# Shaping a minibinder against a BLUF domain protein

Our target is a BLUF domain-containing protein from Nostocales: MVKPSQLRLRERNIVFYKASVLLALGDRRSLQDAEMKLVRFFTHKLAERSVSTLFFENRLAVTFDNWSLYIYLNSEPEVLKESQEIASTFAHNHPDRAVIATCKSRFEISSDSDPSMAHFNDYILVVEQLSELPGAFVFEHATQEFM

Our starting binder has 64 residues: MKEKILNEIAKILKEEAKKIPGEPAKPFKLKSFKGGEDEDPYIPLSPLAYKKLFHIFRFLRKIL

In silico complex, binder last:
């Protein structure tokens, strides 16, 4: 039996967006901060874009039509070690490498499947808005680069 | 509306990025990542193609 991930190249239809928002000010950050930032942006600039938010368990769901991004706040002890690993591996020339290595929490972004990449713009908007939060450093997992 | 234009641009950029040769990008995995499903993230574009798409689109968003 062949699992979907083993077939994805042949089918060319599985796309999942994934990013980490490393938080240098993480002891002061919450999912409500992320929600407020996003709601203010979409209400002010893109009022005709249908966007809603819902807290579900430990996640904020941000829904565009029938497609959602999910934002989870991870403050587990392992996050600090992983921030150090990310900084050493991918932030070698980043001016804030030392600060990135101190992040003890992060927002973790995942999404529903987007095979046509019809929601690529929605994903970009969300990660760009979160990158504006003071002390936030967005690491995009597929490009393996900081924004 | 600039957002409708950007959505059309994204479609065009995706089709052009598919023409860039290379194996599809595999997103970086974090062992302690709890914010998503267990499914393997996948972008059906080469690393170079996806980076170009990502950076060009972000640039266009800033000037439009």
């Amino acid at each position: 039996m062949v699992k979907p991930s083993q077939l994805r190249l042949r089918e060319r239809n599985i796309v999942f967006y994934k990013a980490s928002v490393l938080l240098a000010l993480g002891d002061r950050r919450s999912l409500q901060d992320a929600e407020m930032k996003l709601v203010r942006f979409f209400t002010h600039k893109l009022a005709e874009r249908s966007v809603s938010t819902l807290f579900f368990e430990n996640r904020l769901a941000v829904t565009f039509d029938n497609w959602s991004l999910y934002i989870y706040l991870n403050s587990e002890p392992e996050v600090l070690k992983e921030s150090q690993e990310i900084a050493s591996t991918f932030a070698h020339n980043h001016p804030d490498r030392a600060v990135i290595a101190t992040c003890k929490s992060r927002f973790e972004i995942s999404s529903d499947s987007d095979p046509s990449m019809a929601h690529f713009n929605d994903y970009i908007l969300v990660v760009e808005q979160l990158s504006e939060l003071p002390g936030a450093f967005v690491f995009e997992h597929a490009t393996q680069e900081f924004m | 509306m600039k957002e409708k234009i950007l959505n059309e641009i994204a479609k065009i950029l995706k089709e052009e990025a598919k023409k860039i040769p290379g194996e599809p990008a595999k997103p970086f995995k974090l062992k302690s990542f709890k914010g998503g499903e267990d499914e393997d993230p996948y972008i059906p574009l080469s690393p170079l193609a996806y980076k170009k798409l990502f950076h060009i689109f972000r640039f266009l968003r800033k000037i439009l």

The binder is two helices joined by a long loop. The helices settle around the target's Met117, Phe120 and Ile124, while the loop runs past the target's His141 and Glu82 and across its strands. Every structure here is a computer model, and every effect on binding is predicted from those models rather than measured.

Each round mutates the best design so far. Mutated residues are always the binder's, and the partners they touch are the target's.

## The long loop and the second helix

We begin with p.Leu30Arg/p.Ser32Tyr/p.Tyr42Val, all in the loop. Leu30 rests against Glu82, Ile86 and His141, Ser32 hydrogen-bonds to Asn74 and Glu82, and Tyr42 touches Ile14. Relative to the start, this set is likely detrimental to binding. Tyr32 finds Glu85 and Arg106, but Arg30 has no stable partner, Val42 only grazes the target, and the binder's Phe28 loses a backbone bond to His141. Lost loop packing may be responsible, though we cannot blame one mutation.

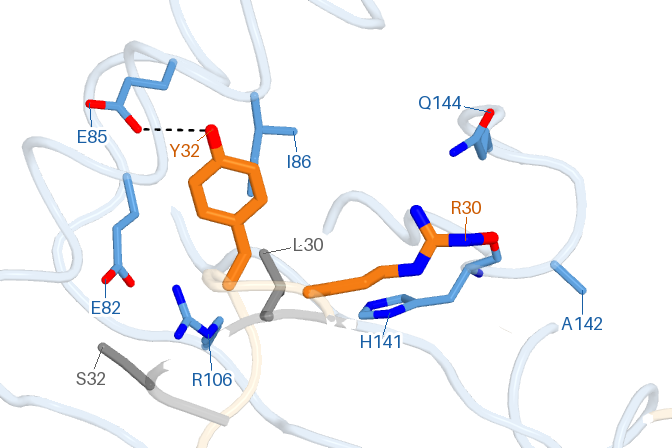
Here are p.Leu30Arg/p.Ser32Tyr near the target's Glu82, Glu85 and Ile86, with the old binder laid onto the new pose, old side chains gray, new ones orange and target residues blue. Here and below, any dashes link polar atoms that lie close in one sampled model; only those that persist from model to model count as bonds in the text.

Next comes p.Phe54Arg, in the second helix, where the ring contacts Phe120, Ile124, Glu140, Thr143 and Met147. If we make this mutation, binding is likely to be poorer. Arginine keeps only Ile124 and Met147, and its flexible, charged chain probably fills this largely nonpolar patch badly.

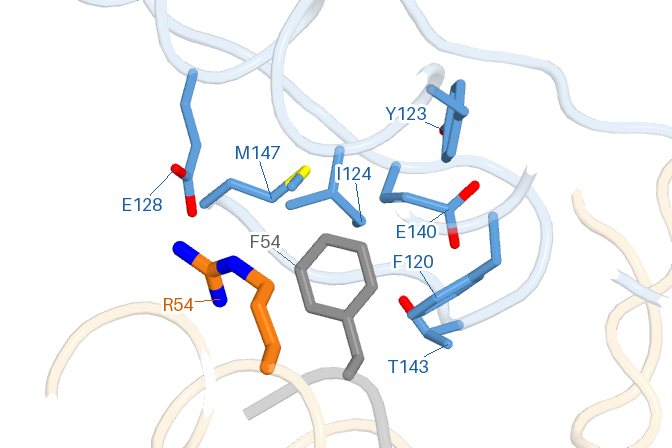
We see p.Phe54Arg among the target's Phe120, Ile124 and Met147.

With p.Leu30Ala, we change only the leucine lying against Glu82, Ile86 and His141. Swapped into the starting design, it is predicted to impair binding. Alanine just brushes Glu82 and Arg106, which suggests that this position needs a longer hydrophobic side chain.

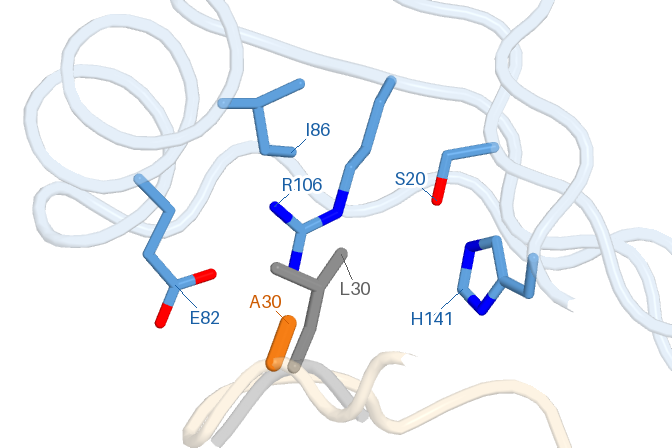
This is p.Leu30Ala beside the target's Glu82, Ile86 and His141.

Further along the loop, p.Pro44Leu replaces a proline that sits on Val15. Binding is expected to stay level, so we keep the proline. Leucine meets Asn13 instead, apparently trading one small contact for another.

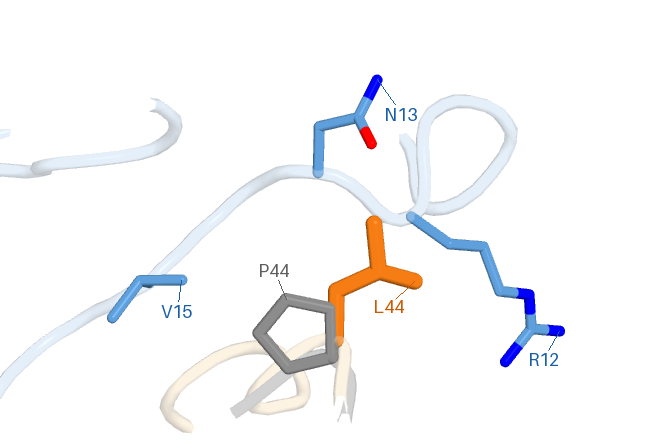
Here p.Pro44Leu appears with the target's Asn13 and Val15.

Back in the second helix, p.Leu53Met alters a residue that touches Phe120. This mutation is likely beneficial for binding, and we carry it forward. Methionine retains Phe120 and adds Met117, presumably because its longer, unbranched chain can span both.

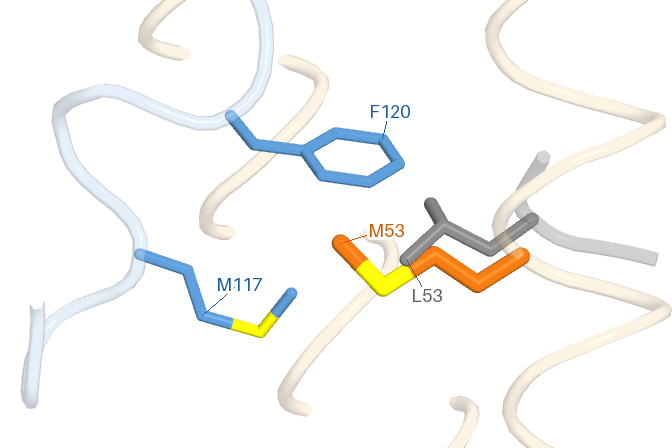
We see p.Leu53Met facing the target's Met117 and Phe120.

At the same position, p.Met53Val puts valine in place of that bridge between Met117 and Phe120. If we do this, binding is likely to be poorer. Valine, like leucine, reaches only Phe120, so all three residues fit the idea that reach matters here.

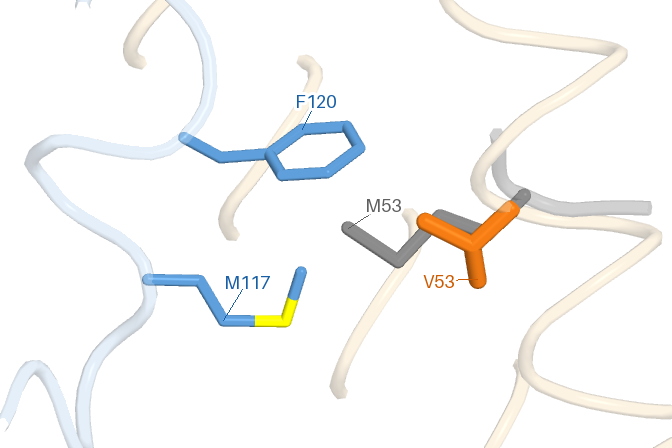
This is p.Met53Val with the target's Met117 and Phe120.

## The loop and its flanking helices

Now consider p.Leu30Ser/p.Gly35Tyr/p.Pro41Val. Leu30 lies on Glu82, Ile86 and His141, Gly35 bonds through its backbone to Glu108 and Ser110, and Pro41 currently touches Phe16. Placed in the best design so far, the trio impairs modelled binding. Ser30 hydrogen-bonds to Glu82, Tyr35 leans on Arg59 and Tyr72, and Val41 meets Lys18. These contacts probably cannot repay the loss of leucine's packing and glycine's backbone bonds.

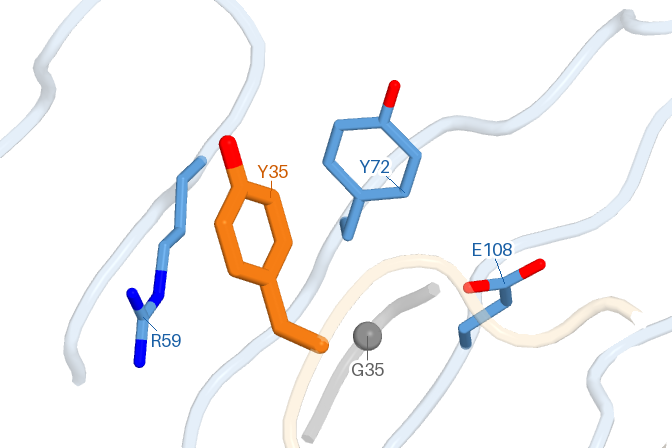
Here p.Gly35Tyr sits near the target's Arg59, Tyr72 and Glu108.

The next round is p.Lys14Phe/p.Phe28Tyr/p.Tyr42Leu. Lys14, in the first helix, bonds to the backbone of Pro115 and lies over Ser116 and Met117. Phe28 nestles among Phe90, Phe139, His141 and Gln144, while Tyr42 skims Ile14 and Val15. Binding is expected to increase, and all three mutations go forward. Phe14 gives up the hydrogen bond but still covers Ser116 and Met117, Tyr28 keeps the old ring's contacts, and Leu42 stays peripheral. A ring may suit Met117 better than lysine does, but the contacts do not clearly explain the gain.

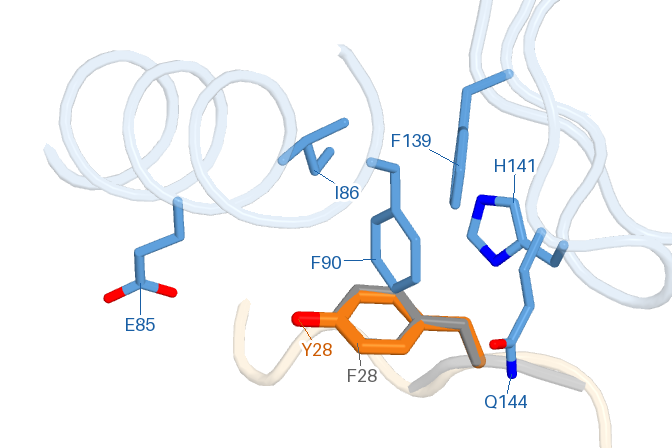
We see p.Phe28Tyr among the target's Phe90, Phe139 and His141.

With p.Ile43Trp, we enlarge a loop residue that touches Ala142. The mutation is likely neutral for binding, and isoleucine stays. Tryptophan keeps Ala142 and adds Val15, so extra contact alone seems not to be enough.

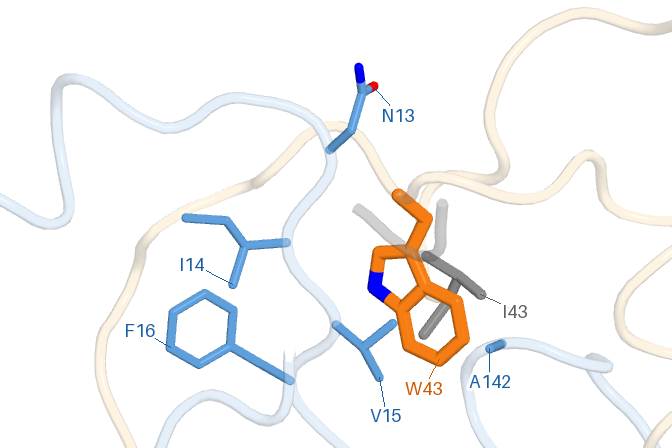
This is p.Ile43Trp near the target's Val15 and Ala142.

Then we have p.Lys34Ala/p.Pro44Ala/p.Tyr50Trp. Lys34 pairs with Glu76, lies on Tyr72 and makes backbone bonds to Arg59 and Glu108. Pro44 touches Val15, and Tyr50, in the second helix, contacts Met117, Phe120, Ala142 and Thr143. If all three change, binding is likely to be poorer. Trp50 adds Tyr17, but Ala34 loses Glu76 and Arg59, Ala44 makes only glancing contact, and the binder's Gly35 loses its backbone bonds. A loosened loop is a plausible cause, although the mutations are not separated.

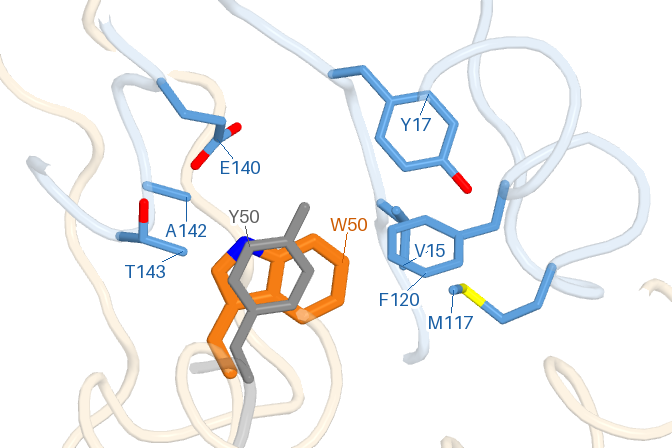
Here p.Tyr50Trp appears with the target's Tyr17, Met117 and Phe120.

## Polar edges and neighbouring packing

In the first helix, p.Asn7Asp changes a residue that hardly reaches Ala118 and Asn121. Swapped into the best design so far, it boosts predicted binding, and we keep it. Asp7 forms a salt bridge with Arg49 and a hydrogen bond to Asn121. Since the size scarcely changes, the new negative charge is the likely reason.

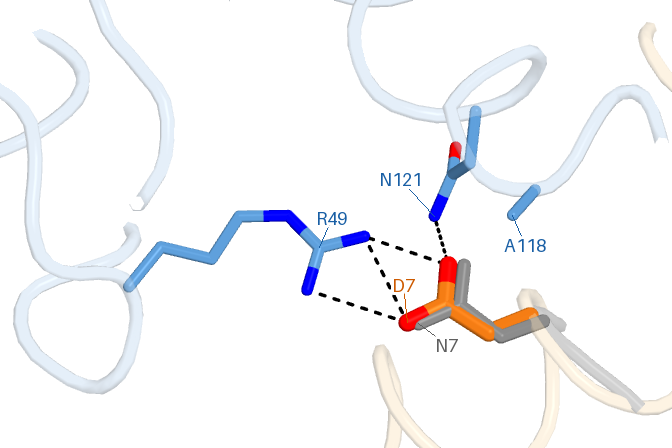
We see p.Asn7Asp beside the target's Arg49 and Asn121.

In the loop, p.Gly36His adds a side chain where glycine skirts Asn13, Val15, Arg59 and Ser110. Binding is expected to stay level, so glycine remains. Histidine touches Phe16 and bonds to the backbone of Ser111, while the binder's Gly35 and Glu37 lose backbone bonds to Ser110 and Asn13. The gains and losses may cancel.

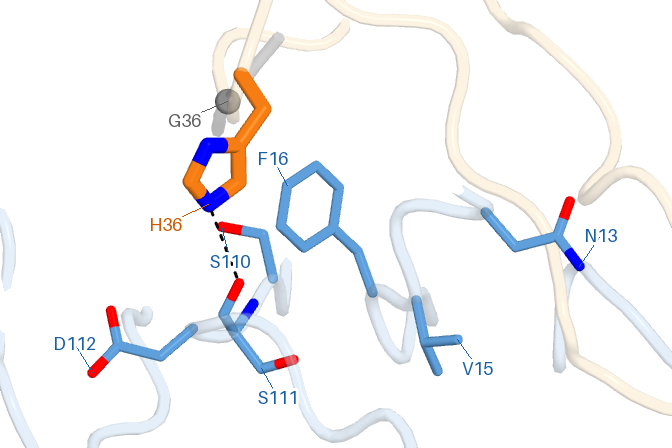
This is p.Gly36His near the target's Phe16, Ser110 and Ser111.

Now take p.Glu37Asp/p.Ile43Leu/p.Phe57Lys. Glu37 forms a salt bridge with Arg12 and backbone bonds with Asn13 and Val15. Ile43 now rests on Phe16, and Phe57, in the second helix, covers Phe120, Asn121 and Ile124. This combination is likely to be strongly detrimental to binding. Asp37 loses those bonds, Leu43 shifts to Val15, and Lys57 keeps the ring's neighbours. Putting a charge against Phe120 and Ile124 could be costly, but this round cannot establish that.

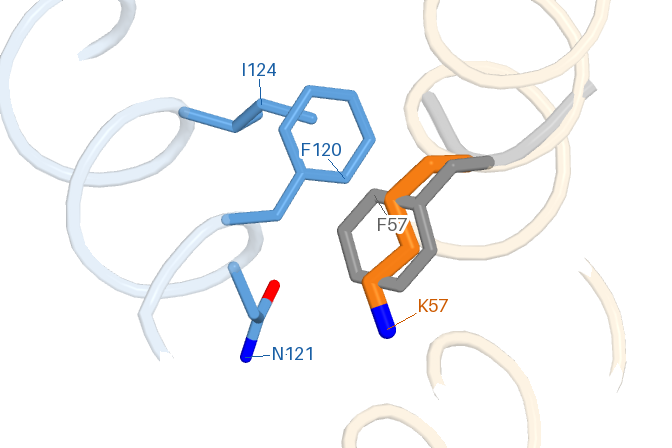
Here p.Phe57Lys faces the target's Phe120, Asn121 and Ile124.

With p.Pro27Val, we replace a loop proline lying against His141 and Ala142. If we make the swap, binding is likely to be poorer. Valine keeps both partners and adds Lys18, yet the binder's Leu45 and Tyr50 lose touch with Met117. Proline's rigidity may help to position the rest of the loop.

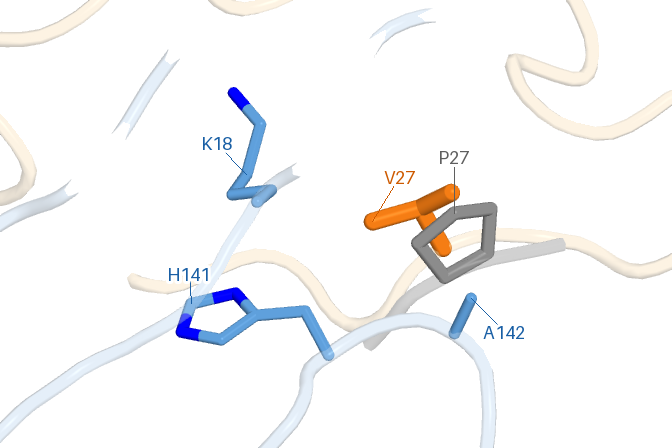
We see p.Pro27Val with the target's Lys18, His141 and Ala142.

In the first helix, p.Glu3Asp shortens a side chain that rests on Leu46 and hydrogen-bonds to Asn121. In the best design so far, it is predicted to impair binding. Asp3 pairs with Lys45 but sits near the like charge of Glu48, and the binder's Asp7 also loses its bond to Asn121. Glutamate's extra length probably places the charge more favorably.

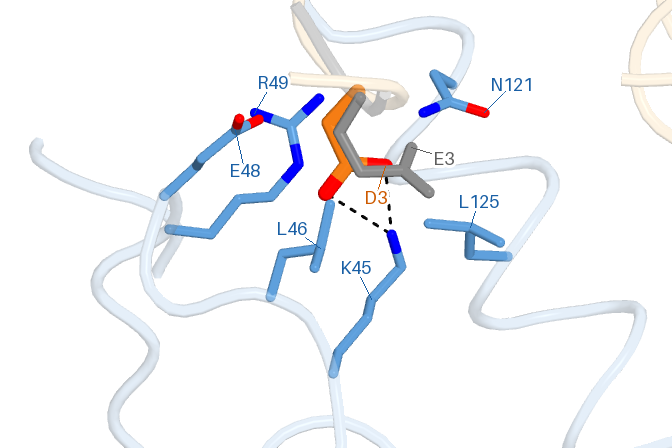
This is p.Glu3Asp among the target's Lys45, Glu48 and Asn121.

Next, p.Glu37Asp comes alone, at the residue that engages Arg12, Asn13 and Val15. Binding is expected to stay level, and we retain glutamate. Asp37 has no lasting contact, so those interactions appear dispensable. The earlier triple's large drop therefore points toward its other mutations, most plausibly p.Phe57Lys, since position 43 tolerates even tryptophan.

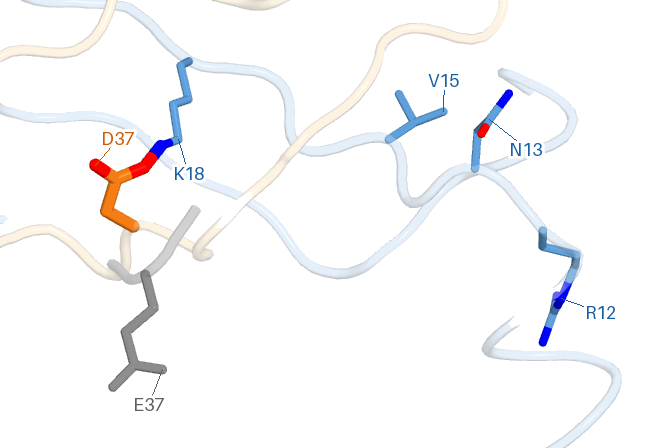
Here p.Glu37Asp appears near the target's Arg12, Asn13 and Val15.

Nearby, p.Glu39Asn removes a charge from a loop residue that only brushes Ile14. Relative to the best design so far, it is likely detrimental to binding. Asn39 makes a backbone bond to Lys18, while the binder's Asp38 loses its salt bridge to that lysine. That bridge also disappears in neutral rounds, so the contacts leave this result unexplained.

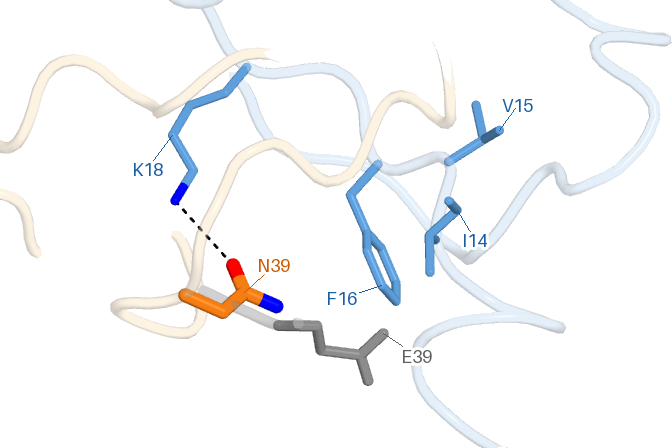
We see p.Glu39Asn beside the target's Ile14 and Lys18.

## The whole interface

The best design overall carries p.Asn7Asp/p.Lys14Phe/p.Phe28Tyr/p.Tyr42Leu/p.Leu53Met and is predicted to bind far better than the start: MKEKILDEIAKILFEEAKKIPGEPAKPYKLKSFKGGEDEDPLIPLSPLAYKKMFHIFRFLRKIL

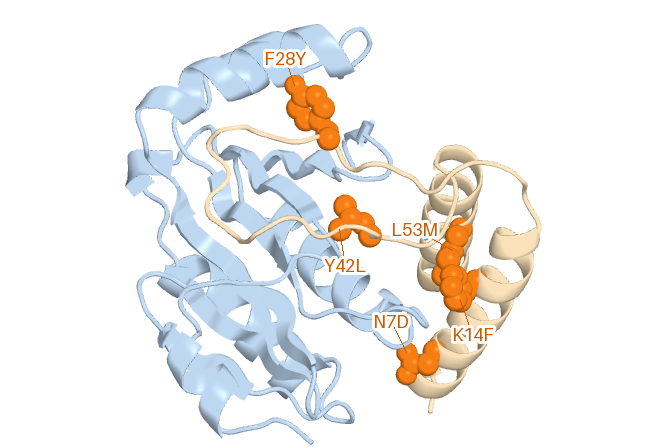
The whole complex shows the target in pale blue and the binder in pale orange, with side chains that differ from the start as orange spheres.

So what does this target want? The predictions favor a hydrophobic helix face over its Met117, Phe120 and Ile124, with phenylalanine at binder position 54, methionine at 53 and probably a ring at 57. On the first helix, they favor Asp7 opposite the target's Arg49 and the full length of Glu3. The binder's Phe14, Tyr28 and Leu42 are supported only as a group.

In the binder's loop, the models favor Pro27, an aromatic ring at 28 and leucine's bulk at 30, probably with the backbone bonds of Ser32, Lys34 and Gly35 intact. Glutamate is preferred to asparagine at 39, while positions 36, 37, 43 and 44 tolerate the single mutations tried. Above all, the predictions argue against shortening the side chains at 3, 30 and 53, and against putting positive charge where the binder covers the target's nonpolar surface.